Researcher: The target is an NADP-dependent oxidoreductase domain-containing protein from leotiomyceta: MPTIQGKEVGPIGLGLMGFTWRANPCSQEQAFETMRAALANGCNFWNGGEFYGPPEYNSLVLLERYFEKYPEDADKVLISIKGGINPKTYMSDASPENTRRSLDDSIAQLKGRKKLDLFEFGRRDQNVPMEETFKLIQEEYINTGKLGGISLSEVRAETIHEAVKYVKVEAVEVELSL

The starting antibody Fv, with heavy (HC) and light (LC) chains each numbered sequentially, is: VH: EVKLEESGGGLVQPGGSMKLSCAASGFDFSRYWMDWVRQSPEKGLEWVAEIDTKSFNYAIHYAESVKGRFTVSRDDSKSSVYLQMNSLRAEDTGIYYCSGGRSAYWGQGTLVTVSA VL: QVVLTQSPGIMSASPGEKVTITCSASSSVGAFYWFQQKPGTSPKLWIYSMIMLASGVPARFRGSGSGTSYSLTISRMEAEDAATYYCQQTTEKSTTFGGGTKLEIK

A model of the two together, with the target as the first chain:
């Protein structure tokens, strides 16, 4: 079994977007039932997003409530949270200010019930020099224990090779299409 | 329960001054930029000003129609945002709302009437 | 600055009718929102992130659009949907609203 942050992970992850970011989401109770069932079947890598849902019910709110109800599961699950989006423009924004905002807000919404294991970047994170942003994350969040590492979403191999020069990359998410 | 409550509106003569307050509760006020938005029958909803968070150095932006006359400020320790309005004009008449939480939360509004 | 033009300004619809309200931007926009407002009340966030419904918004509502052209659609008009709808865009430095569309029930 492969490991991430010292935890074994199953071959299939759980995406959280559909629980909070749709016109008529399922009840929170149904979301929890699905999350518990996924974990019971070895699906312990959960992917969410800072803006997957409104401020009162997004992926981070859902996770905080889950781990409040099931604190014993916090050590079993790895979470990866997509961030680095400017909340005013909804475009990628890797500036130091927005990077800190995104990480601090994501960590704060979890209310200490679960450590933020991975912060996820997508394919639009090339607006600021990768070195500056990733060094900031490594120094201020990973080295201080606030964050486990980063993951990359829908990026090219050369982006991965460059990123590992500056920061611990723990996972890469790619979309497989046929 | 999220609550935003504006206060300080009233009747004022053209050229006068007025300060509006907005008290917030039920959400983490310091995490969000705050806006003032006004509404009149003639213009509908009109954004007035915004003030960002500490992480963005409390950056401030104004609508062109109020620049130089209005000043927005915030006090995170009191979960409050303020709008100092000077050199008021008849076209500043309207209901003034504060808004936060990335536009998810709105107060009930406070009426400002600028009339001779 | 980005100018938002809503169309139509006023319209009526019978219960069960499909309703479409449009909002055109003078240039590319940042985050895009729709608000519902009923007389005597504050605006309510209705659609955010261009297409996502706010909490508690009925599934008959749908947002769509990209670039400079956006729309709000009600698949089947209900009496409670009578309200004024505003579009909004936000950039790093400014926010602008459309002029509003008053939707009345026939």
């Amino acid at each position: 079994m492969p490991t991430i942050q010292g935890k074994e992970v199953g071959p299939i992850g759980l995406g959280l977007m559909g629980f909070t970011w749709r016109a008529n989401p399922c009840s929170q109770e149904q979301a929890f039932e699905t999350m518990r069932a996924a974990l019971a079947n070895g699906c312990n890598f959960w992917n969410g997003g800072e803006f997957y849902g409104p401020p009162e019910y997004n992926s981070l709110v859902l996770l905080e409530r889950y781990f409040e109800k099931y604190p014993e599961d916090a050590d079993k699950v790895l979470i990866s949270i997509k961030g680095g989006i400017n909340p005013k423009t909804y475009m990628s924004d890797a500036s130091p200010e927005n990077t800190r905002r995104s990480l601090d807000d994501s960590i704060a919404q979890l209310k200490g019930r679960k450590k933020l294991d991975l912060f996820e970047f997508g394919r639009r994170d090339q607006n600021v020099p990768m070195e500056e942003t990733f060094k900031l994350i490594q120094e201020e969040y990973i080295n201080t224990g606030k964050l486990g590492g980063i993951s990359l979403s829908e990026v090219r191999a050369e982006t991965i090779h460059e990123a590992v020069k500056y920061v611990k990359v723990e996972a890469v998410e790619v979309e497989l299409s046929l | 329960e999220v609550k935003l409550e504006e206060s300080g509106g009233g009747l004022v003569q053209p050229g006068g001054s007025m300060k509006l307050s907005c008290a917030a509760s039920g959400f983490d006020f310091s995490r969000y930029w705050m806006d003032w938005v006004r509404q009149s029958p003639e213009k509908g909803l009109e954004w007035v000003a915004e003030i960002d968070t500490k992480s963005f150095n409390y950056a401030i932006h104004y609508a062109e129609s109020v620049k130089g006359r209005f000043t927005v400020s915030r006090d995170d320790s009191k979960s409050s945002v303020y709008l100092q309005m000077n050199s008021l004009r008849a076209e500043d008449t309207g209901i003034y709302y504060c808004s936060g939480g990335r536009s998810a939360y709105w107060g009930q509004g406070t009426l400002v009437t600028v009339s001779a | 600055q980005v100018v938002l033009t809503q169309s139509p300004g006023i319209m009526s619809a019978s219960p069960g009718e499909k309703v479409t309200i449009t909002c055109s931007a003078s240039s590319s926009v940042g985050a895009f929102y729709w608000f519902q407002q009923k007389p005597g009340t504050s605006p309510k966030l209705w659609i955010y992130s261009m297409i996502m419904l706010a909490s508690g918004v009925p599934a008959r509502f749908r947002g769509s659009g990209s670039g400079t052209s956006y729309s709000l659609t009600i698949s089947r008009m209900e009496a409670e949907d009578a309200a004024t709808y505003y579009c909004q865009q936000t950039t790093e430095k400014s926010t602008t609203f459309g002029g509003g569309t008053k939707l009345e029930i026939k």

Modeller: All structures and binding effects here are computed, not measured, and each verdict reflects how a predicted interface is rated.

Researcher: What does HC S55N do in CDR-H2?

Modeller: Predicted affinity rises sharply, making this the working design. Serine only grazes target E97, whereas asparagine hydrogen-bonds to its backbone. The amide's longer reach probably helps, although HC F56 loses its packing against target N98.

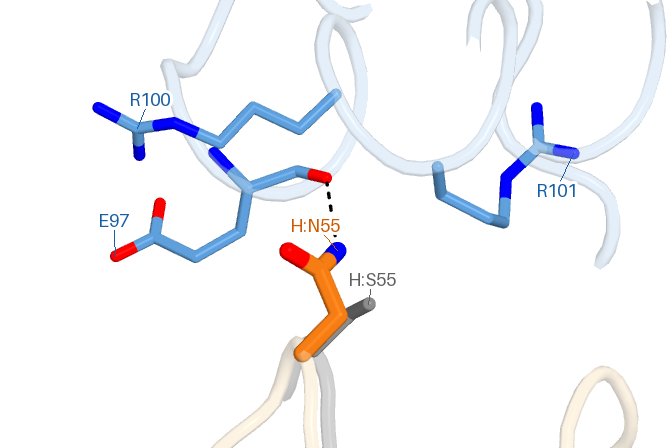
HC S55N, with the old side chain gray, the new one orange, and target E97, R100 and R101 blue. Here and below, any dashes link polar atoms that lie close in one sampled model; the text goes by what most predictions agree on, which may be fewer bonds.

Researcher: And HC R102F, in CDR-H3?

Modeller: It is far inferior by the score. Arginine rests against target F51 and P87, despite the like charge of target R101 nearby. Phenylalanine removes that charge but yields no reliable model of the complex, so contacts cannot explain the loss.

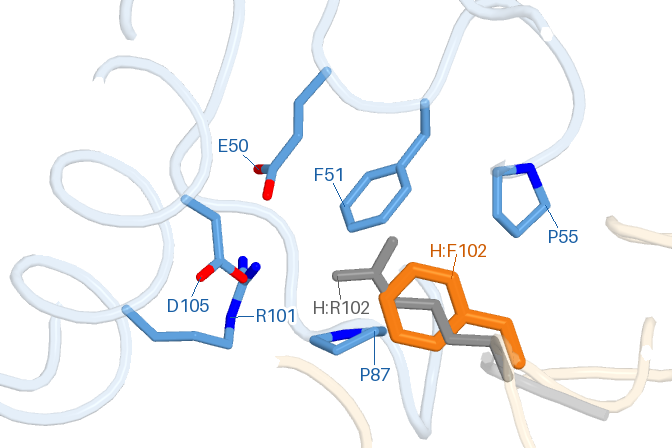
HC R102F among target F51, P87 and R101.

Researcher: What about HC A104P, in the same loop?

Modeller: Predicted affinity falls steeply. Alanine lies against target P55, while the proline variant cannot be placed with confidence. Proline restricts the backbone and lacks an amide hydrogen, so it may distort the loop.

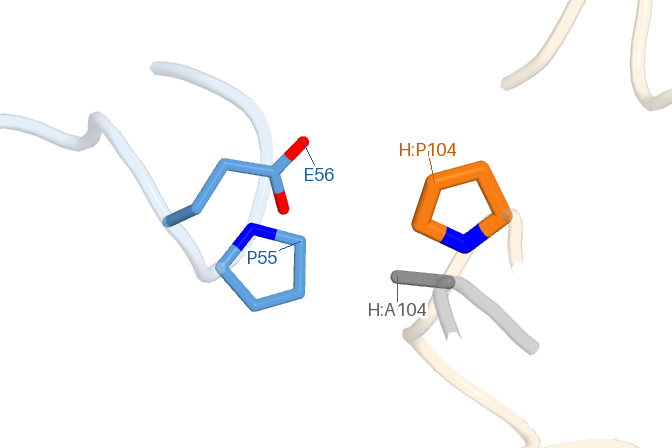
HC A104P beside target P55 and E56.

Researcher: How does the framework substitution LC Y48H fare?

Modeller: It is about level by the score, so tyrosine stays. Tyrosine covers target G53 and P54, and histidine keeps only P54. A smaller aromatic ring against that proline seems sufficient.

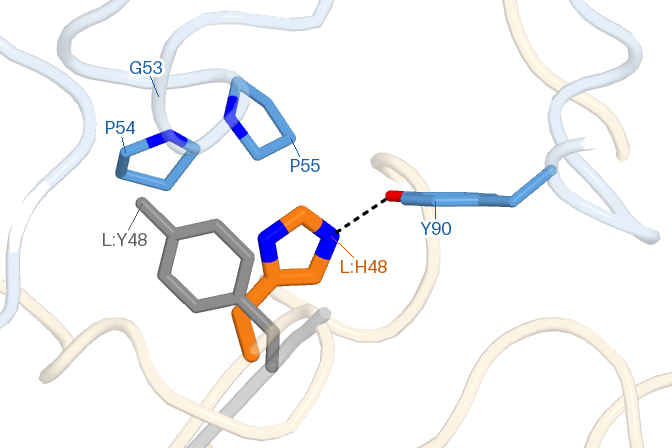
LC Y48H near target G53 and P54.

Researcher: What happens with HC N55Y?

Modeller: It is superior by the score and becomes the working design. The backbone bond to target E97 gives way to packing against R100, R101 and D104 on the target helix, with a hydrogen bond to D104. Tyrosine plausibly suits this patch because its ring can lie along arginine side chains while its hydroxyl meets an acid. Meanwhile, HC F56 trades target R101 for N98.

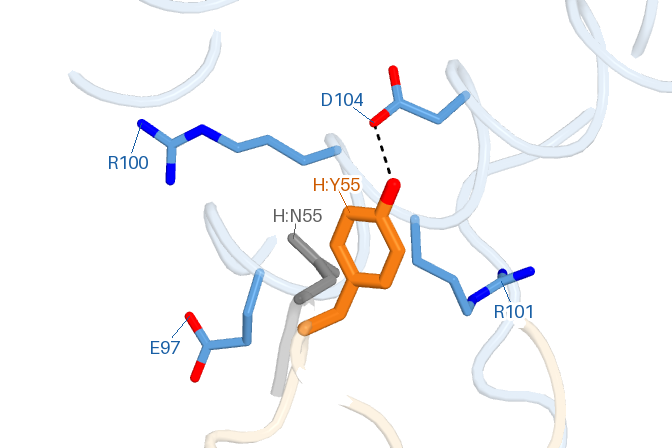
HC N55Y with target E97, R100, R101 and D104.

Researcher: And LC A31T, in CDR-L1?

Modeller: Predicted affinity falls a long way. Alanine touches target Y90, and its backbone hydrogen-bonds to that of target K88. Branched threonine might crowd this close approach, but the variant has no dependable pose to confirm that.

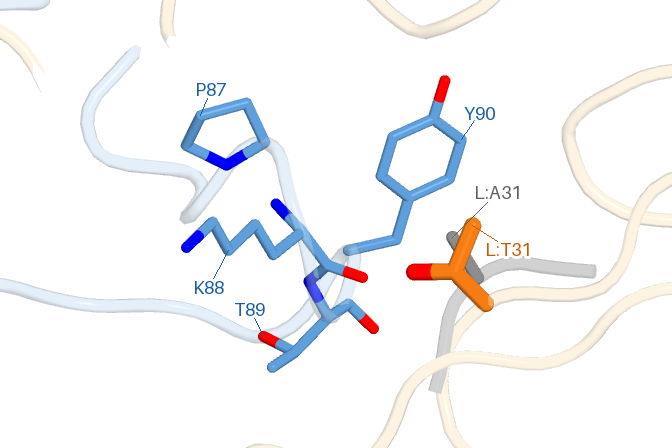
LC A31T, laid onto the earlier design's pose, beside target K88, T89 and Y90.

Researcher: What does LC Y48L do?

Modeller: By the score, it is much inferior. Leucine scarcely reaches target P54 and leaves G53. Elsewhere, LC S49 loses a hydrogen bond to target Y90, while HC R102 gains one there and HC Y105 bonds to target E56. Since histidine also gives up G53 and is tolerated, a flat ring against P54 is probably what matters.

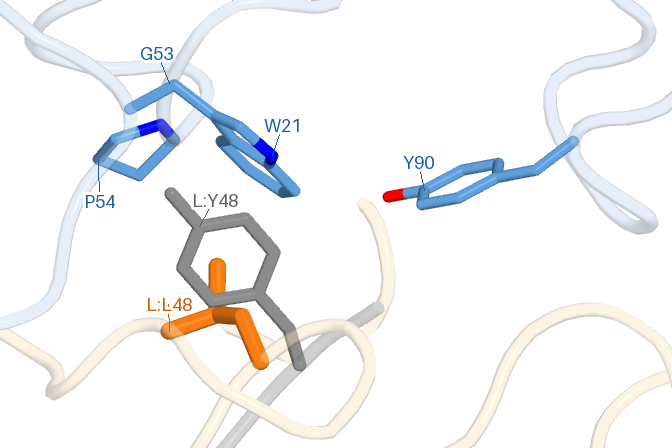
LC Y48L near target G53, P54 and Y90.

Researcher: How about LC M52I, in CDR-L2?

Modeller: There is a large fall in predicted affinity. Methionine spans target W21 and R22, but isoleucine meets only W21. Both are hydrophobic, so methionine's length and flexibility may be the advantage.

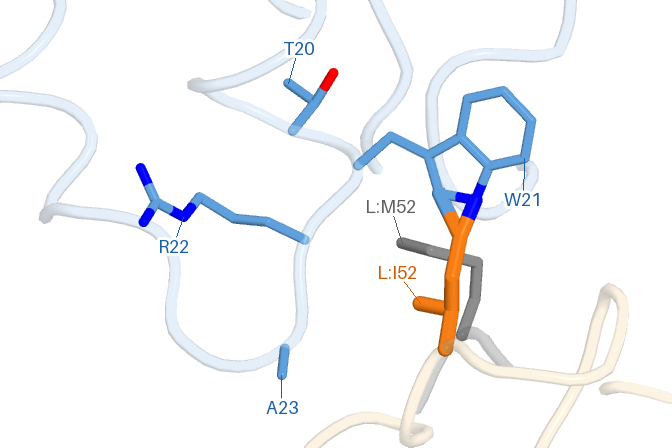
LC M52I beside target W21 and R22.

Researcher: And LC Y33I, in CDR-L1?

Modeller: Predicted affinity is essentially unchanged, and the substitution is not kept. Tyrosine merely brushes target P87 and Y90, and isoleucine makes no lasting contact, so there seems little to lose. Elsewhere, HC Y32 and HC Y105 pick up target P55 and E56 respectively, while LC E92 leaves target T89.

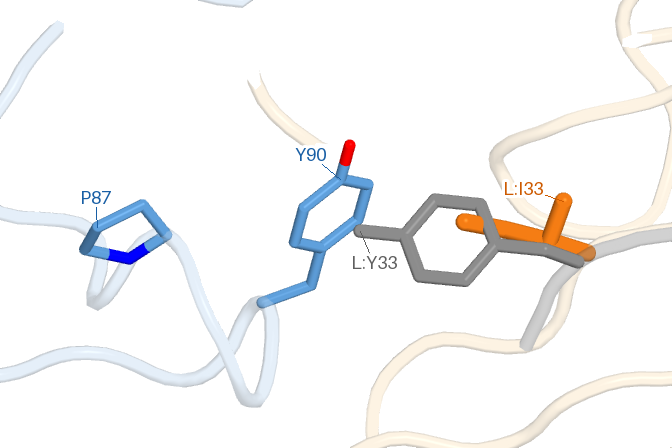
LC Y33I with target P87 and Y90.

Researcher: What comes of HC W33Y + LC L53Y, in CDR-H1 and CDR-L2?

Modeller: Predicted affinity rises, and both enter the working design. Each tyrosine keeps its predecessor's partners: target P87 and K88 for HC Y33, and target A23 for LC Y53. Around them, HC Y32 gains packing on target P55, HC E50 settles against target K88, and HC R102 hydrogen-bonds to target Y90. In exchange, LC A31 and LC S49 lose their hydrogen bonds to target K88 and Y90, and LC Y48 leaves target G53. The benefit may come from this resettling, but neither substitution can be credited alone.

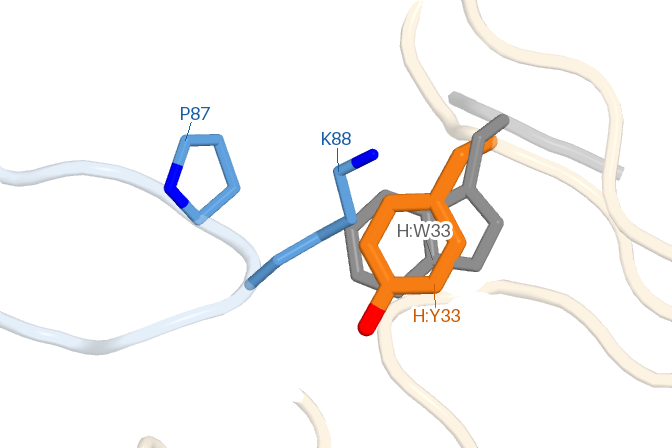
HC W33Y against target P87 and K88.

Researcher: What about HC Y55N + LC A31T?

Modeller: The pair is far inferior by the score. Asparagine retains target R101 but gives up R100 and D104, including the hydrogen bond. LC T31 touches target T89 and Y90, just as alanine now does. The contacts point toward the HC change, though this trial cannot separate them.

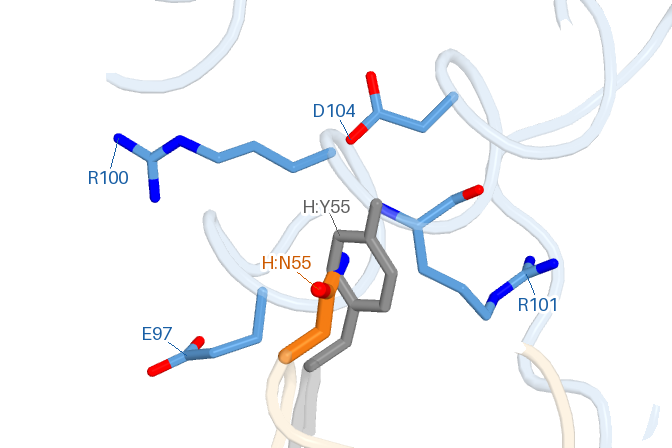
HC Y55N, from the paired substitution, with target R100, R101 and D104.

Researcher: And HC Y55N alone?

Modeller: Predicted affinity again falls sharply, so this substitution suffices for a large loss. Of tyrosine's partners, asparagine keeps only target R101. HC F56 also picks up that arginine, and HC R102 loses its bond to target Y90. Asparagine beats serine in the starting design, but here it lacks the bond to target E97, and tyrosine's broader coverage of the helix appears preferable.

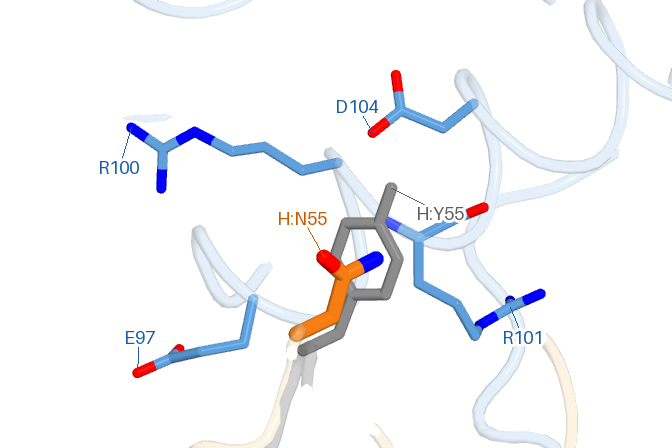
HC Y55N alone, with target E97, R100, R101 and D104.

Researcher: How does HC R31K fare in CDR-H1?

Modeller: It is inferior by the score. Lysine preserves the packing and salt bridge with target D105, but loses arginine's packing and hydrogen bond with target Q109. Charge alone seems insufficient, perhaps because arginine's broad guanidinium group can engage both neighbours.

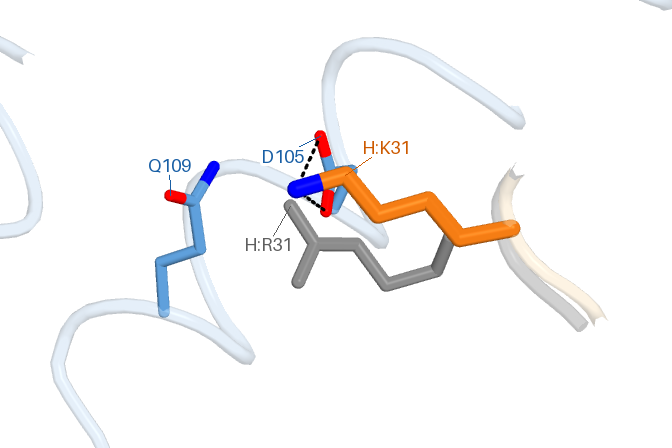
HC R31K beside target D105 and Q109.

Researcher: And LC I51F + LC T91K, in CDR-L2 and CDR-L3?

Modeller: Predicted affinity falls, so neither is kept. Isoleucine sits against target W21, and threonine skims target K88 and T89, while neither replacement holds a steady contact. Neighbouring LC E92 loses its hydrogen bonds to target N86 and K88, though it also escapes the like charge of target D93. Phenylalanine may fit poorly, or lysine may unsettle its loop, but their effects are not isolated.

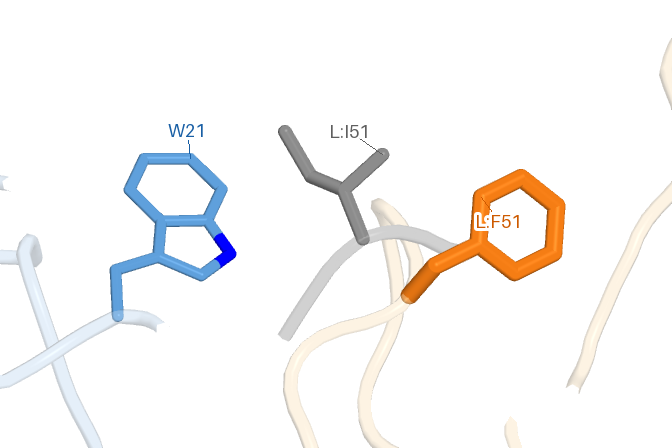
LC I51F near target W21.

Researcher: Which design is best overall?

Modeller: The one carrying HC W33Y + HC S55Y + LC L53Y. It is far superior to the start by the score, and its interface is confidently predicted. Its sequence is: VH: EVKLEESGGGLVQPGGSMKLSCAASGFDFSRYYMDWVRQSPEKGLEWVAEIDTKYFNYAIHYAESVKGRFTVSRDDSKSSVYLQMNSLRAEDTGIYYCSGGRSAYWGQGTLVTVSA VL: QVVLTQSPGIMSASPGEKVTITCSASSSVGAFYWFQQKPGTSPKLWIYSMIMYASGVPARFRGSGSGTSYSLTISRMEAEDAATYYCQQTTEKSTTFGGGTKLEIK

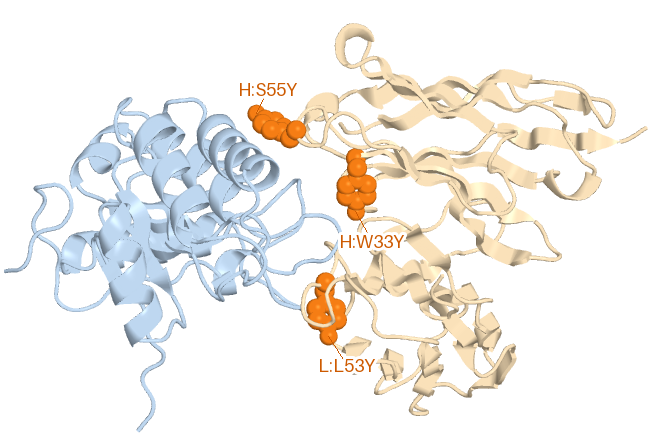
The final complex, with the target pale blue, the binder pale orange, and side chains that differ from the start as orange spheres.

Researcher: What does this target want from a binder?

Modeller: Along the target helix, the predictions favor large side chains that both pack and hydrogen-bond: HC Y55 against target R100, R101 and D104, and HC R31 against target D105 and Q109.

At the target loop from N86 to Y90, the favored design offers K88 salt bridges from HC E50 and HC D52, whose importance is untested, and the ring of HC Y33, supported only together with LC Y53. HC R102 and the small LC A31 meet target Y90. Elsewhere, the predictions prefer an aromatic ring at LC 48, near target P54, and flexible LC M52 against target W21.

They argue against phenylalanine at HC 102, proline at HC 104, threonine at LC 31, and LC I51F + LC T91K. They also disfavor seemingly mild swaps that sacrifice reach or shape, as in LC M52I, LC Y48L and HC R31K.